# Design review: a minibinder against Stage V sporulation protein S

The target, Stage V sporulation protein S from Bacillota: MKGADNIVEMKIGSGTKNGEKIRGYAPRCGKSLCELLKQNGEINIKSMGGAATNNAVKAIAHAQNLLEEENLGLIADSFVFKTEHMIREDGAEVDGVLLQIHTKLVA

The starting design, a 74-residue minibinder: SIFRFRNVVSERLPGGMVRTSLELVDPDGRVVQRLVGDIDAEDSLRDYRVEATPIDDEGRYRLTVRRLSAAELQ

Folding the sequences together gives this model.
């Protein structure tokens, strides 16, 4: 694994593929985050754009619920943003923003 | 100190989608970042309460994310 800070990364996407919603996407991301936190102690979540960030927030909520069942928790203690300008297929100009959320397992 | 996420709908799209600006709002009420995305009209952060509480003097926050009930969404 490995960002420049040696923290394991988890990418969370828009939850759509070819315009179709992926069923159960945010809950599955939450389950994965829960397991990765238990394995690694900390995880950097990366999301690009509003749809993906919407899913990242929901995934954190799902992971918190799962961890609570085991008397554990998570904290999200930093947010790092990087703006990327994008042009979609229809020519519209939009900002794509990478959001990195650092999360840690707590006992 | 509470950061909040909110969706601001700017356009309706085919297939039940909306174009939103997902705004991150700091404790002073300022929009500190805006994230554009196309989401299902029924799938927004308005269903979630997101709060960040300081945990130490080094600028770290505990993020609490809770799904709102149907009653809270009225």
């Amino acid at each position: 694994m490995k960002g420049a800070d040696n923290i394991v990364e988890m990418k969370i996407g828009s939850g759509t593929k070819n315009g179709e919603k992926i069923r159960g996407y945010a809950p599955r991301c939450g389950k994965s985050l829960c397991e990765l936190l238990k394995q690694n102690g900390e995880i950097n979540i990366k999301s690009m754009g509003g749809a993906a960030t919407n899913n990242a927030v929901k995934a954190i909520a799902h992971a918190q619920n799962l961890l609570e069942e085991e008397n554990l928790g998570l904290i999200a203690d930093s947010f790092v943003f990087k703006t990327e300008h994008m042009i979609r297929e229809d020519g519209a100009e939009v900002d794509g923003v990478l959001l990195q959320i650092h999360t840690k397992l707590v006992a | 100190s509470i950061f909040r996420f909110r969706n601001v709908v700017s356009e309706r799209l085919p297939g039940g989608m909306v174009r939103t600006s997902l705004e991150l709002v700091d404790p002073d009420g300022r929009v500190v970042q805006r994230l554009v995305g196309d989401i299902d009209a029924e799938d927004s952060l308005r269903d979630y309460r997101v709060e960040a509480t300081p945990i130490d003097d080094e600028g770290r926050y505990r993020l609490t994310v809770r799904r709102l009930s149907a009653a809270e969404l009225q």

The site combined a helical face of the target, from Gly50 to Gln64, with strand residues including Ile75 to Phe81, Val97, Leu99 and Ile101. The binder's strands lay across its hydrophobic side chains, while the target's Lys21 and Lys58 offered positive charge. All structures and binding outcomes here came from computational prediction, not from measurement.

Each mutant was made from, and compared with, the best design so far, called the working design. Replacements always refer to the binder, and the residues they touch belong to the target.

## The third strand and its neighbors

The first mutant combined Leu24Met and Leu35His. Leu24 had rested on the target's Phe81, and Leu35 on Thr53 and Val97. It ranked lower, and no reliable binding pose emerged. A polar histidine may have suited this mostly hydrophobic patch poorly, though the methionine could also have contributed.

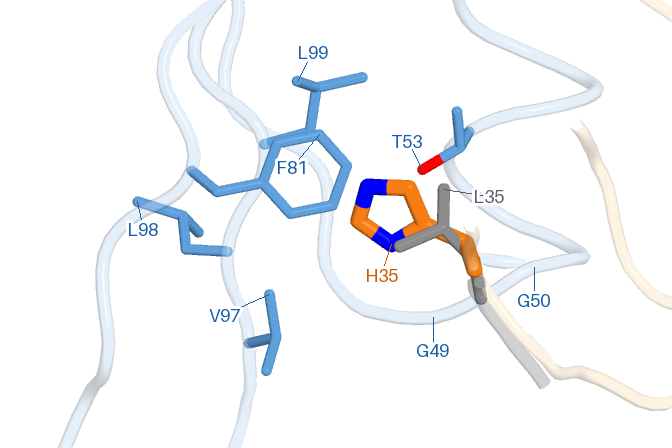
Leu35His near the target's Thr53, Phe81 and Val97, with the old side chain gray, the new one orange and target residues blue. Only one of the repeated predictions is pictured each time, with dashes for its possible hydrogen bonds; the description keeps to bonds found in a majority of the models.

Gln33Arg and Gly37Asp replaced a glutamine lying against the target's Phe81 and a glycine grazing Gly50 and Ala51. Predicted affinity rose, and this became the working design. Arg33 stayed on Phe81, where arginine could pair favorably with the ring, and Asp37 hydrogen-bonded to the Gly50 and Ala51 backbone. The binder's Val36 lost its backbone bond to Gly50. Either replacement could have supplied the gain.

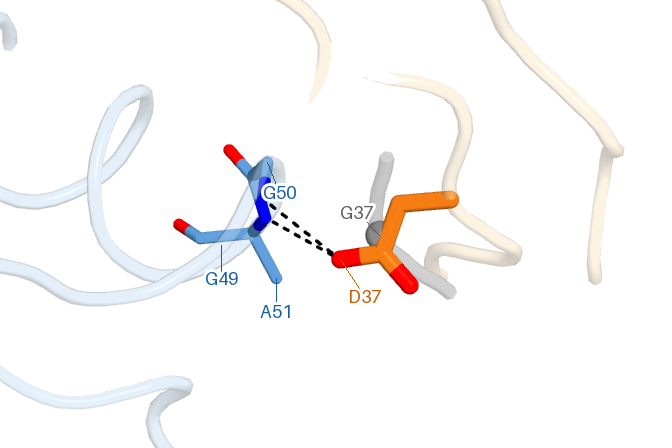
Gly37Asp beside the target's Gly49, Gly50 and Ala51.

Next came Leu24Ile with Glu42Asp. Leu24 now only brushed the target's Phe81, while Glu42 had a salt bridge to Lys21 and a backbone hydrogen bond with Lys58. The pair ranked far lower. Ile24 packed against Phe81, but Asp42 lost the salt bridge, perhaps for lack of reach. The binder's Tyr61 also switched backbone partners from Phe79 to Asp77, suggesting a shifted strand.

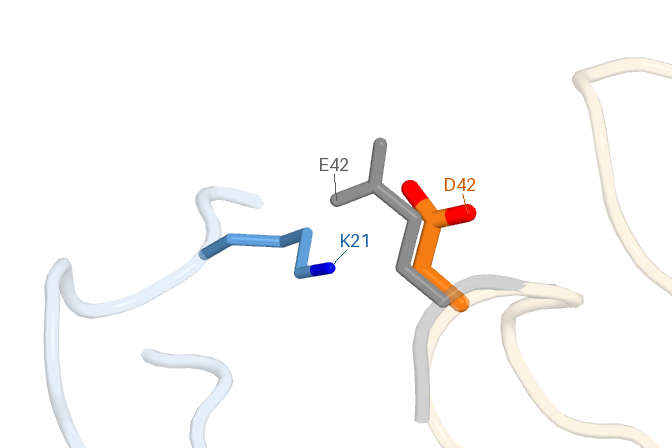
Glu42Asp with the target's Lys21.

## Contacts around Val57 and Phe79 of the target

Leu45Tyr and Tyr61Arg changed a loop leucine touching the target's Asn54, Val57 and Lys58, and a tyrosine that both packed on Phe79 and paired with its backbone. They were predicted to destabilize the complex greatly, leaving its geometry uncertain. Crowding at the helix or loss of the aromatic contact might have been responsible.

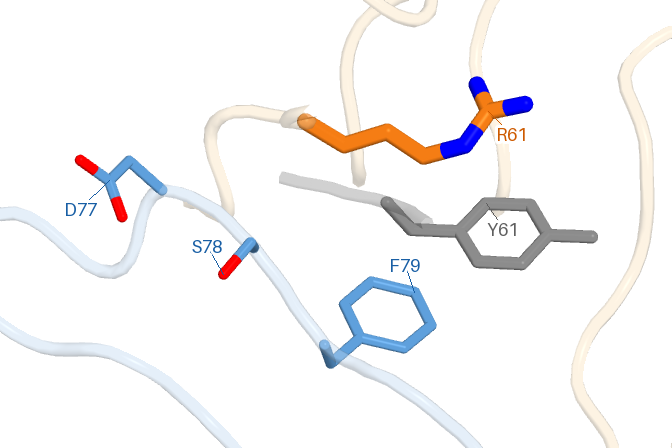
Tyr61Arg near the target's Asp77, Ser78 and Phe79.

Arg62Gln was paired with Val65Ile. Arg62 had lain against the target's Asp77, and Val65 against Val57 and Ile60, with a backbone hydrogen bond to Gln64. Predicted affinity fell sharply, and the binder could not be placed reliably. Removing positive charge beside an aspartate or enlarging a snug side chain could each have hurt.

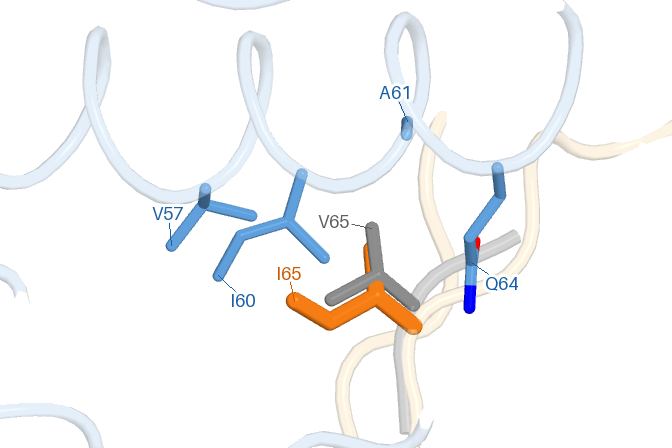
Val65Ile among the target's Val57, Ile60, Ala61 and Gln64.

Asp40Tyr and Ala52Lys altered a salt bridge to the target's Lys21 and a small contact with Phe79. This mutant ranked much lower, without a dependable pose. Tyrosine could not supply the negative charge, and lysine may have been too long and polar beside Phe79.

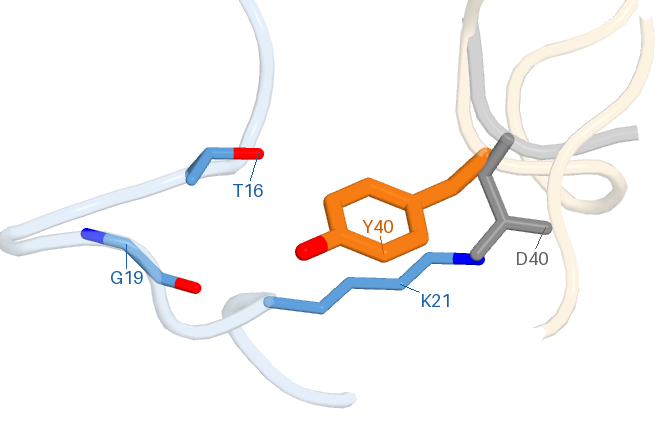
Asp40Tyr, laid onto the earlier design's pose, near the target's Thr16, Gly19 and Lys21.

## The first strands and the helical face

In the mutant carrying Asn7Gln and Thr20Ser, the old asparagine had hydrogen-bonded to the target's Asn54, and the threonine had no consistent partner. It ranked higher and became the working design. Gln7 only skimmed Asn54 and Ser20 stayed out of contact, so neither explained the gain directly. The binder's Leu24 and Leu35 regained packing on Phe81 and Thr53, respectively, hinting at better seating.

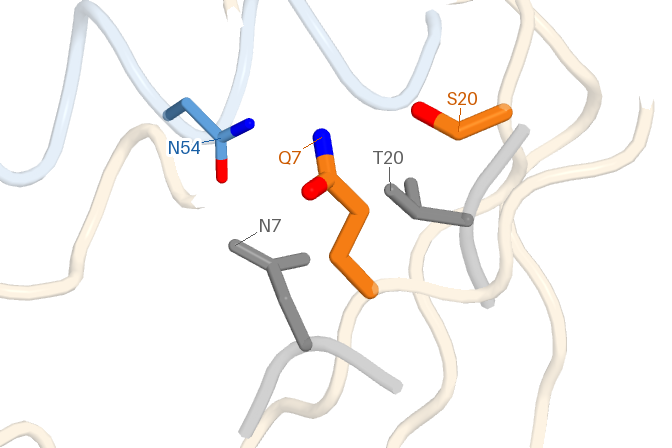
Asn7Gln and Thr20Ser with the target's Asn54.

Tyr48Leu accompanied Leu63Phe. Tyr48 had covered the target's Lys58 and Ala61, while Leu63 sat among Ala76, Phe79 and Ile101 and paired with the Ala76 backbone. The combination was predicted to be very harmful and gave no trustworthy arrangement. Both new residues were hydrophobic, which suggested that shape mattered too.

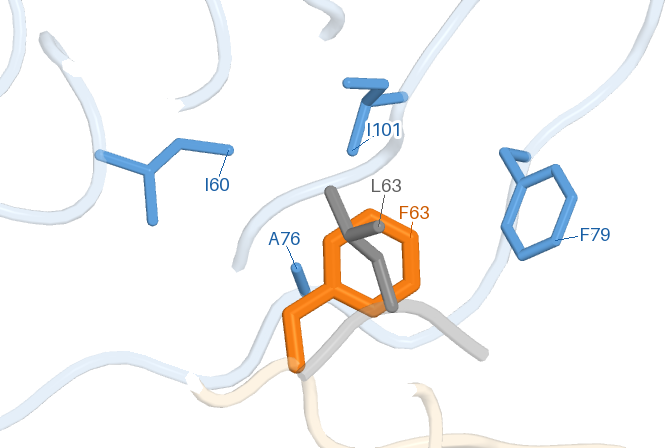
Leu63Phe among the target's Ile60, Ala76, Phe79 and Ile101.

## The target's exposed strand and the start of its helix

Asp38Lys and Tyr61Gln replaced an aspartate touching the target's Ala51 and the tyrosine, which now spanned Phe79 and Phe81. Predicted affinity fell steeply, and the pose was unresolved. Glutamine probably covered those rings poorly, but the accompanying charge reversal clouded the cause.

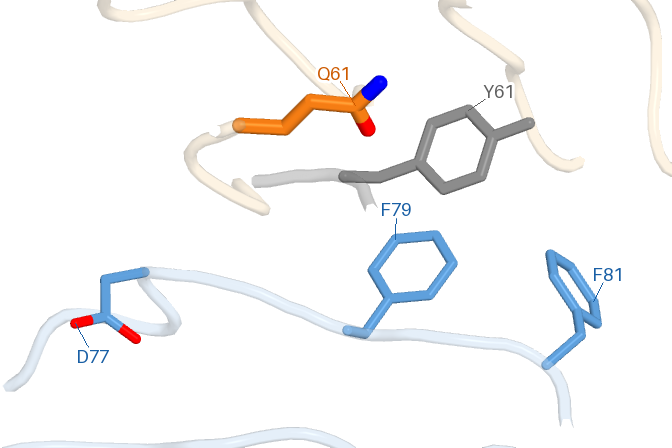
Tyr61Gln, laid onto the earlier design's pose, near the target's Asp77, Phe79 and Phe81.

Val50Thr, at a contact with the target's Val57, was tested with Tyr61Lys at the same pair of rings. The result ranked far lower. Thr50 scarcely reached Val57, and Lys61 lost the ring contacts and Phe79 backbone bond, only brushing Ala76 and Asp77. Both polar replacements appeared to loosen hydrophobic packing.

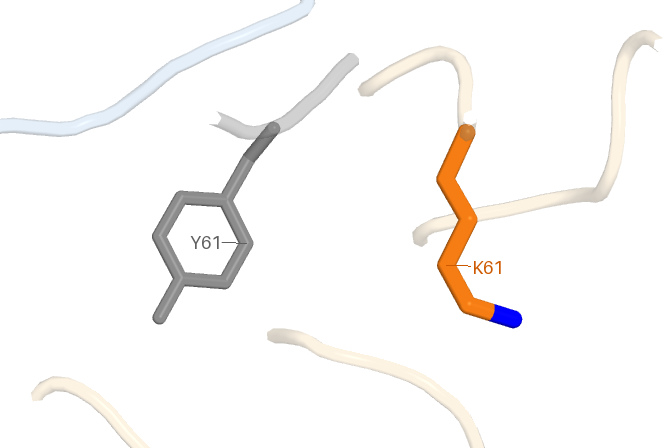
Tyr61Lys, with the old binder laid onto the new pose and no target residue close enough to draw.

Asp37Gly restored the original glycine, replacing an aspartate that by now had no lasting target contact. Predicted affinity rose greatly, and the mutant became the working design. Gly37 lightly touched the target's Gly50 and Ala51, while the binder's Leu22 and Ile39 gained packing on Asn54, and Leu35 left Phe81 and reached Leu99. Removing the side chain probably let the strand settle closer. This also suggested, without proving it, that Gln33Arg had driven the earlier gain.

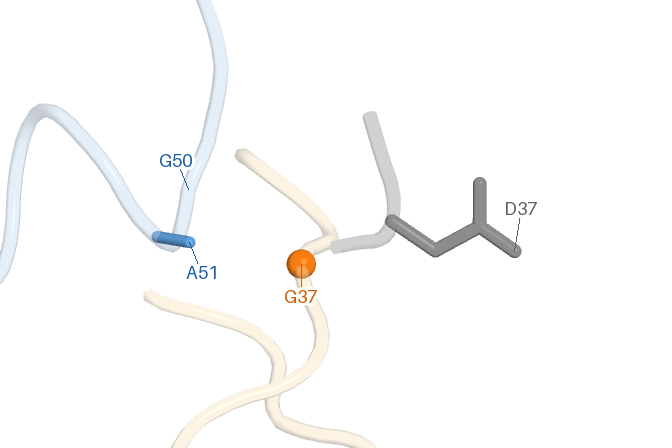
Asp37Gly beside the target's Gly50 and Ala51.

Tyr61His and Leu63Tyr changed both residues that paired with the target's backbone, at Phe79 and Ala76. They were predicted to destabilize the complex severely, and no convincing pose remained. Histidine offered less hydrophobic surface, while tyrosine may have overfilled the space beside Ile101.

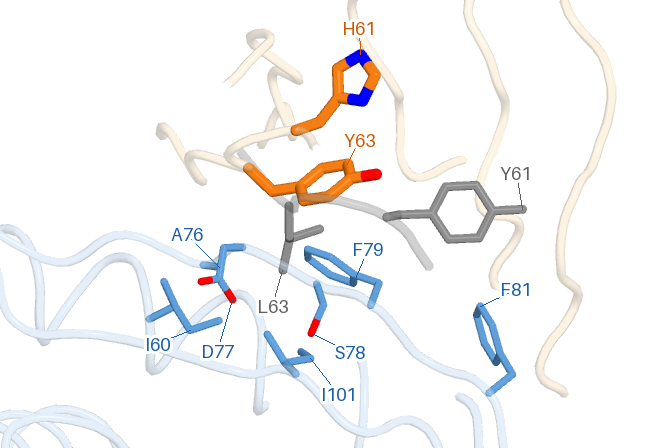
Tyr61His and Leu63Tyr near the target's Ile60, Ala76, Phe79, Phe81 and Ile101.

Ala52Lys was then tried alone, at the alanine resting on the target's Phe79. It ranked much lower, again with no reliable placement. Lysine was therefore sufficient for a large predicted loss, probably because this spot had little room for a long, charged chain.

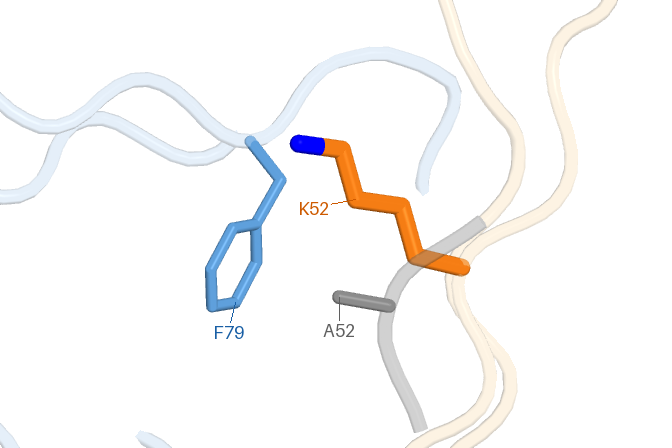
Ala52Lys beside the target's Phe79.

## The binder's loop and flanking strands

Asp43Arg reversed the charge of a loop residue that had a salt bridge to the target's Lys58 and backbone hydrogen bonds with Asn54 and Lys58. Predicted affinity fell. The hydrogen bonds survived but the salt bridge did not, consistent with a preference for negative charge here.

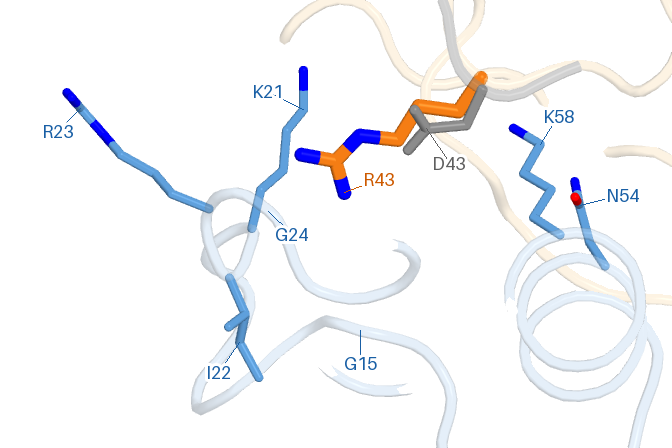
Asp43Arg near the target's Lys21, Arg23, Asn54 and Lys58.

Leu63Phe, on its own, replaced the leucine nestled against the target's Ala76, Phe79 and Ile101. It was predicted to be very harmful. Phe63 kept those contacts and added Ile60, but the binder's Leu35, Ile55 and Val65 lost packing on Leu99, Ser78 and Ala61, respectively. The larger ring seemed to displace other parts of the interface.

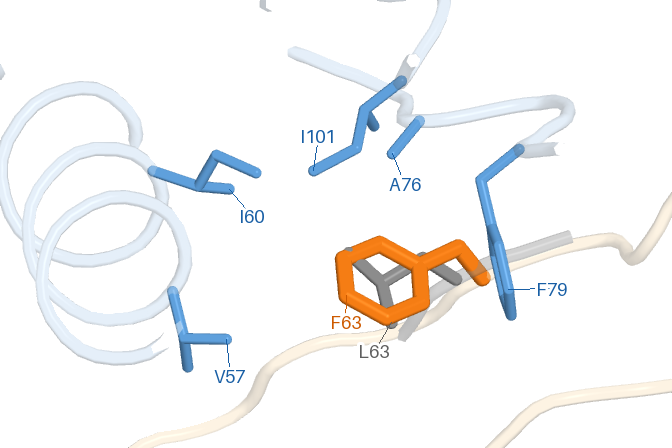
Leu63Phe among the target's Val57, Ile60, Ala76, Phe79 and Ile101.

Gly37His and Ile55Asn changed the glycine grazing the target's Gly50 and Ala51 and an isoleucine lying on Ser78. The mutant ranked far lower. His37 packed against Gly50 and Asn55 hydrogen-bonded to the Asp77 backbone, but the binder's Leu22, Leu24 and Leu35 each lost packing. As with aspartate, bulk at position 37 may have lifted the strand, although the asparagine's share was unknown.

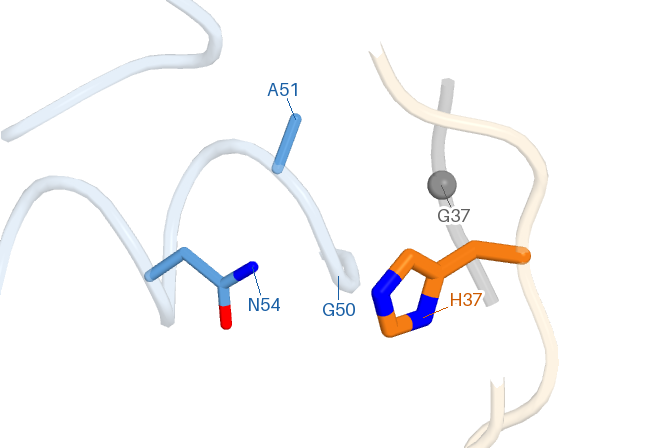
Gly37His beside the target's Gly50, Ala51 and Asn54.

Asp38Trp replaced an aspartate that by then hardly reached the target's Ala51. Predicted affinity fell. The tryptophan added no real contact, while the binder's Asp43 lost its salt bridge to Lys58 and Leu22 left Asn54. Any effect was apparently indirect.

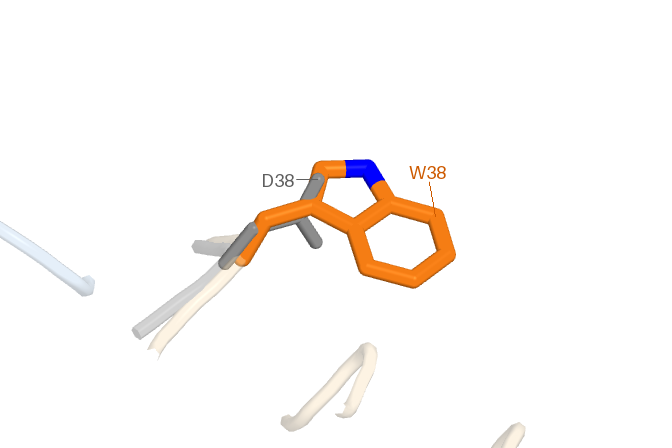
Asp38Trp, with no target residue close enough to draw.

## The resulting complex

The best design was the one produced by Asp37Gly: SIFRFRQVVSERLPGGMVRSSLELVDPDGRVVRRLVGDIDAEDSLRDYRVEATPIDDEGRYRLTVRRLSAAELQ

It carried Asn7Gln, Thr20Ser and Gln33Arg, and ranked far higher than the start. Its interface was predicted with confidence, and here Gln7 hydrogen-bonded to the target's Asn54.

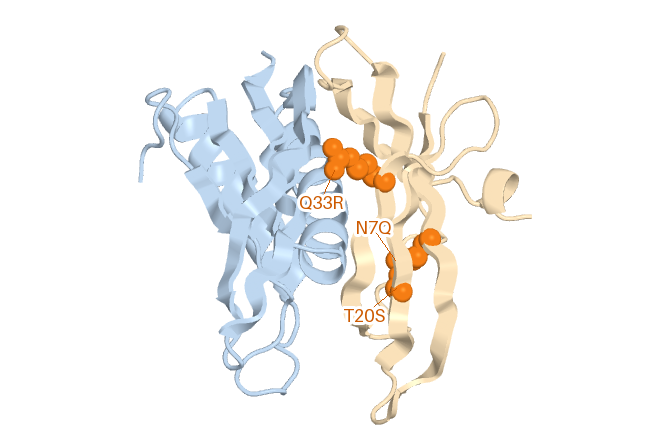
The whole final complex, with the target pale blue, the binder pale orange and side chains differing from the start as orange spheres.

## What the target wants from a binder

The predictions favored closely fitted hydrophobic side chains around the target's Phe79, especially the binder's small Ala52 and its Leu63. Tyr61 covered Phe79 and Phe81 and, with Leu63, paired with the target's backbone. Every mutant lacking that tyrosine ranked far lower, though each carried a second replacement. Leu35, Leu45, Tyr48, Val50 and Val65 covered the target's helix and also seemed worth keeping, on evidence from paired replacements.

At the edges, the predictions favored glycine at binder position 37 and negative charge at 43, opposite the target's Lys58. The best design also held Asp40 against the target's Lys21 and Arg33 against Phe81. They argued against lysine at binder position 52, aromatic bulk at 63, arginine at 43, tryptophan at 38 and added side chains at 37. A new local contact often came with lost packing elsewhere, so the fit of the whole sheet appeared to matter most.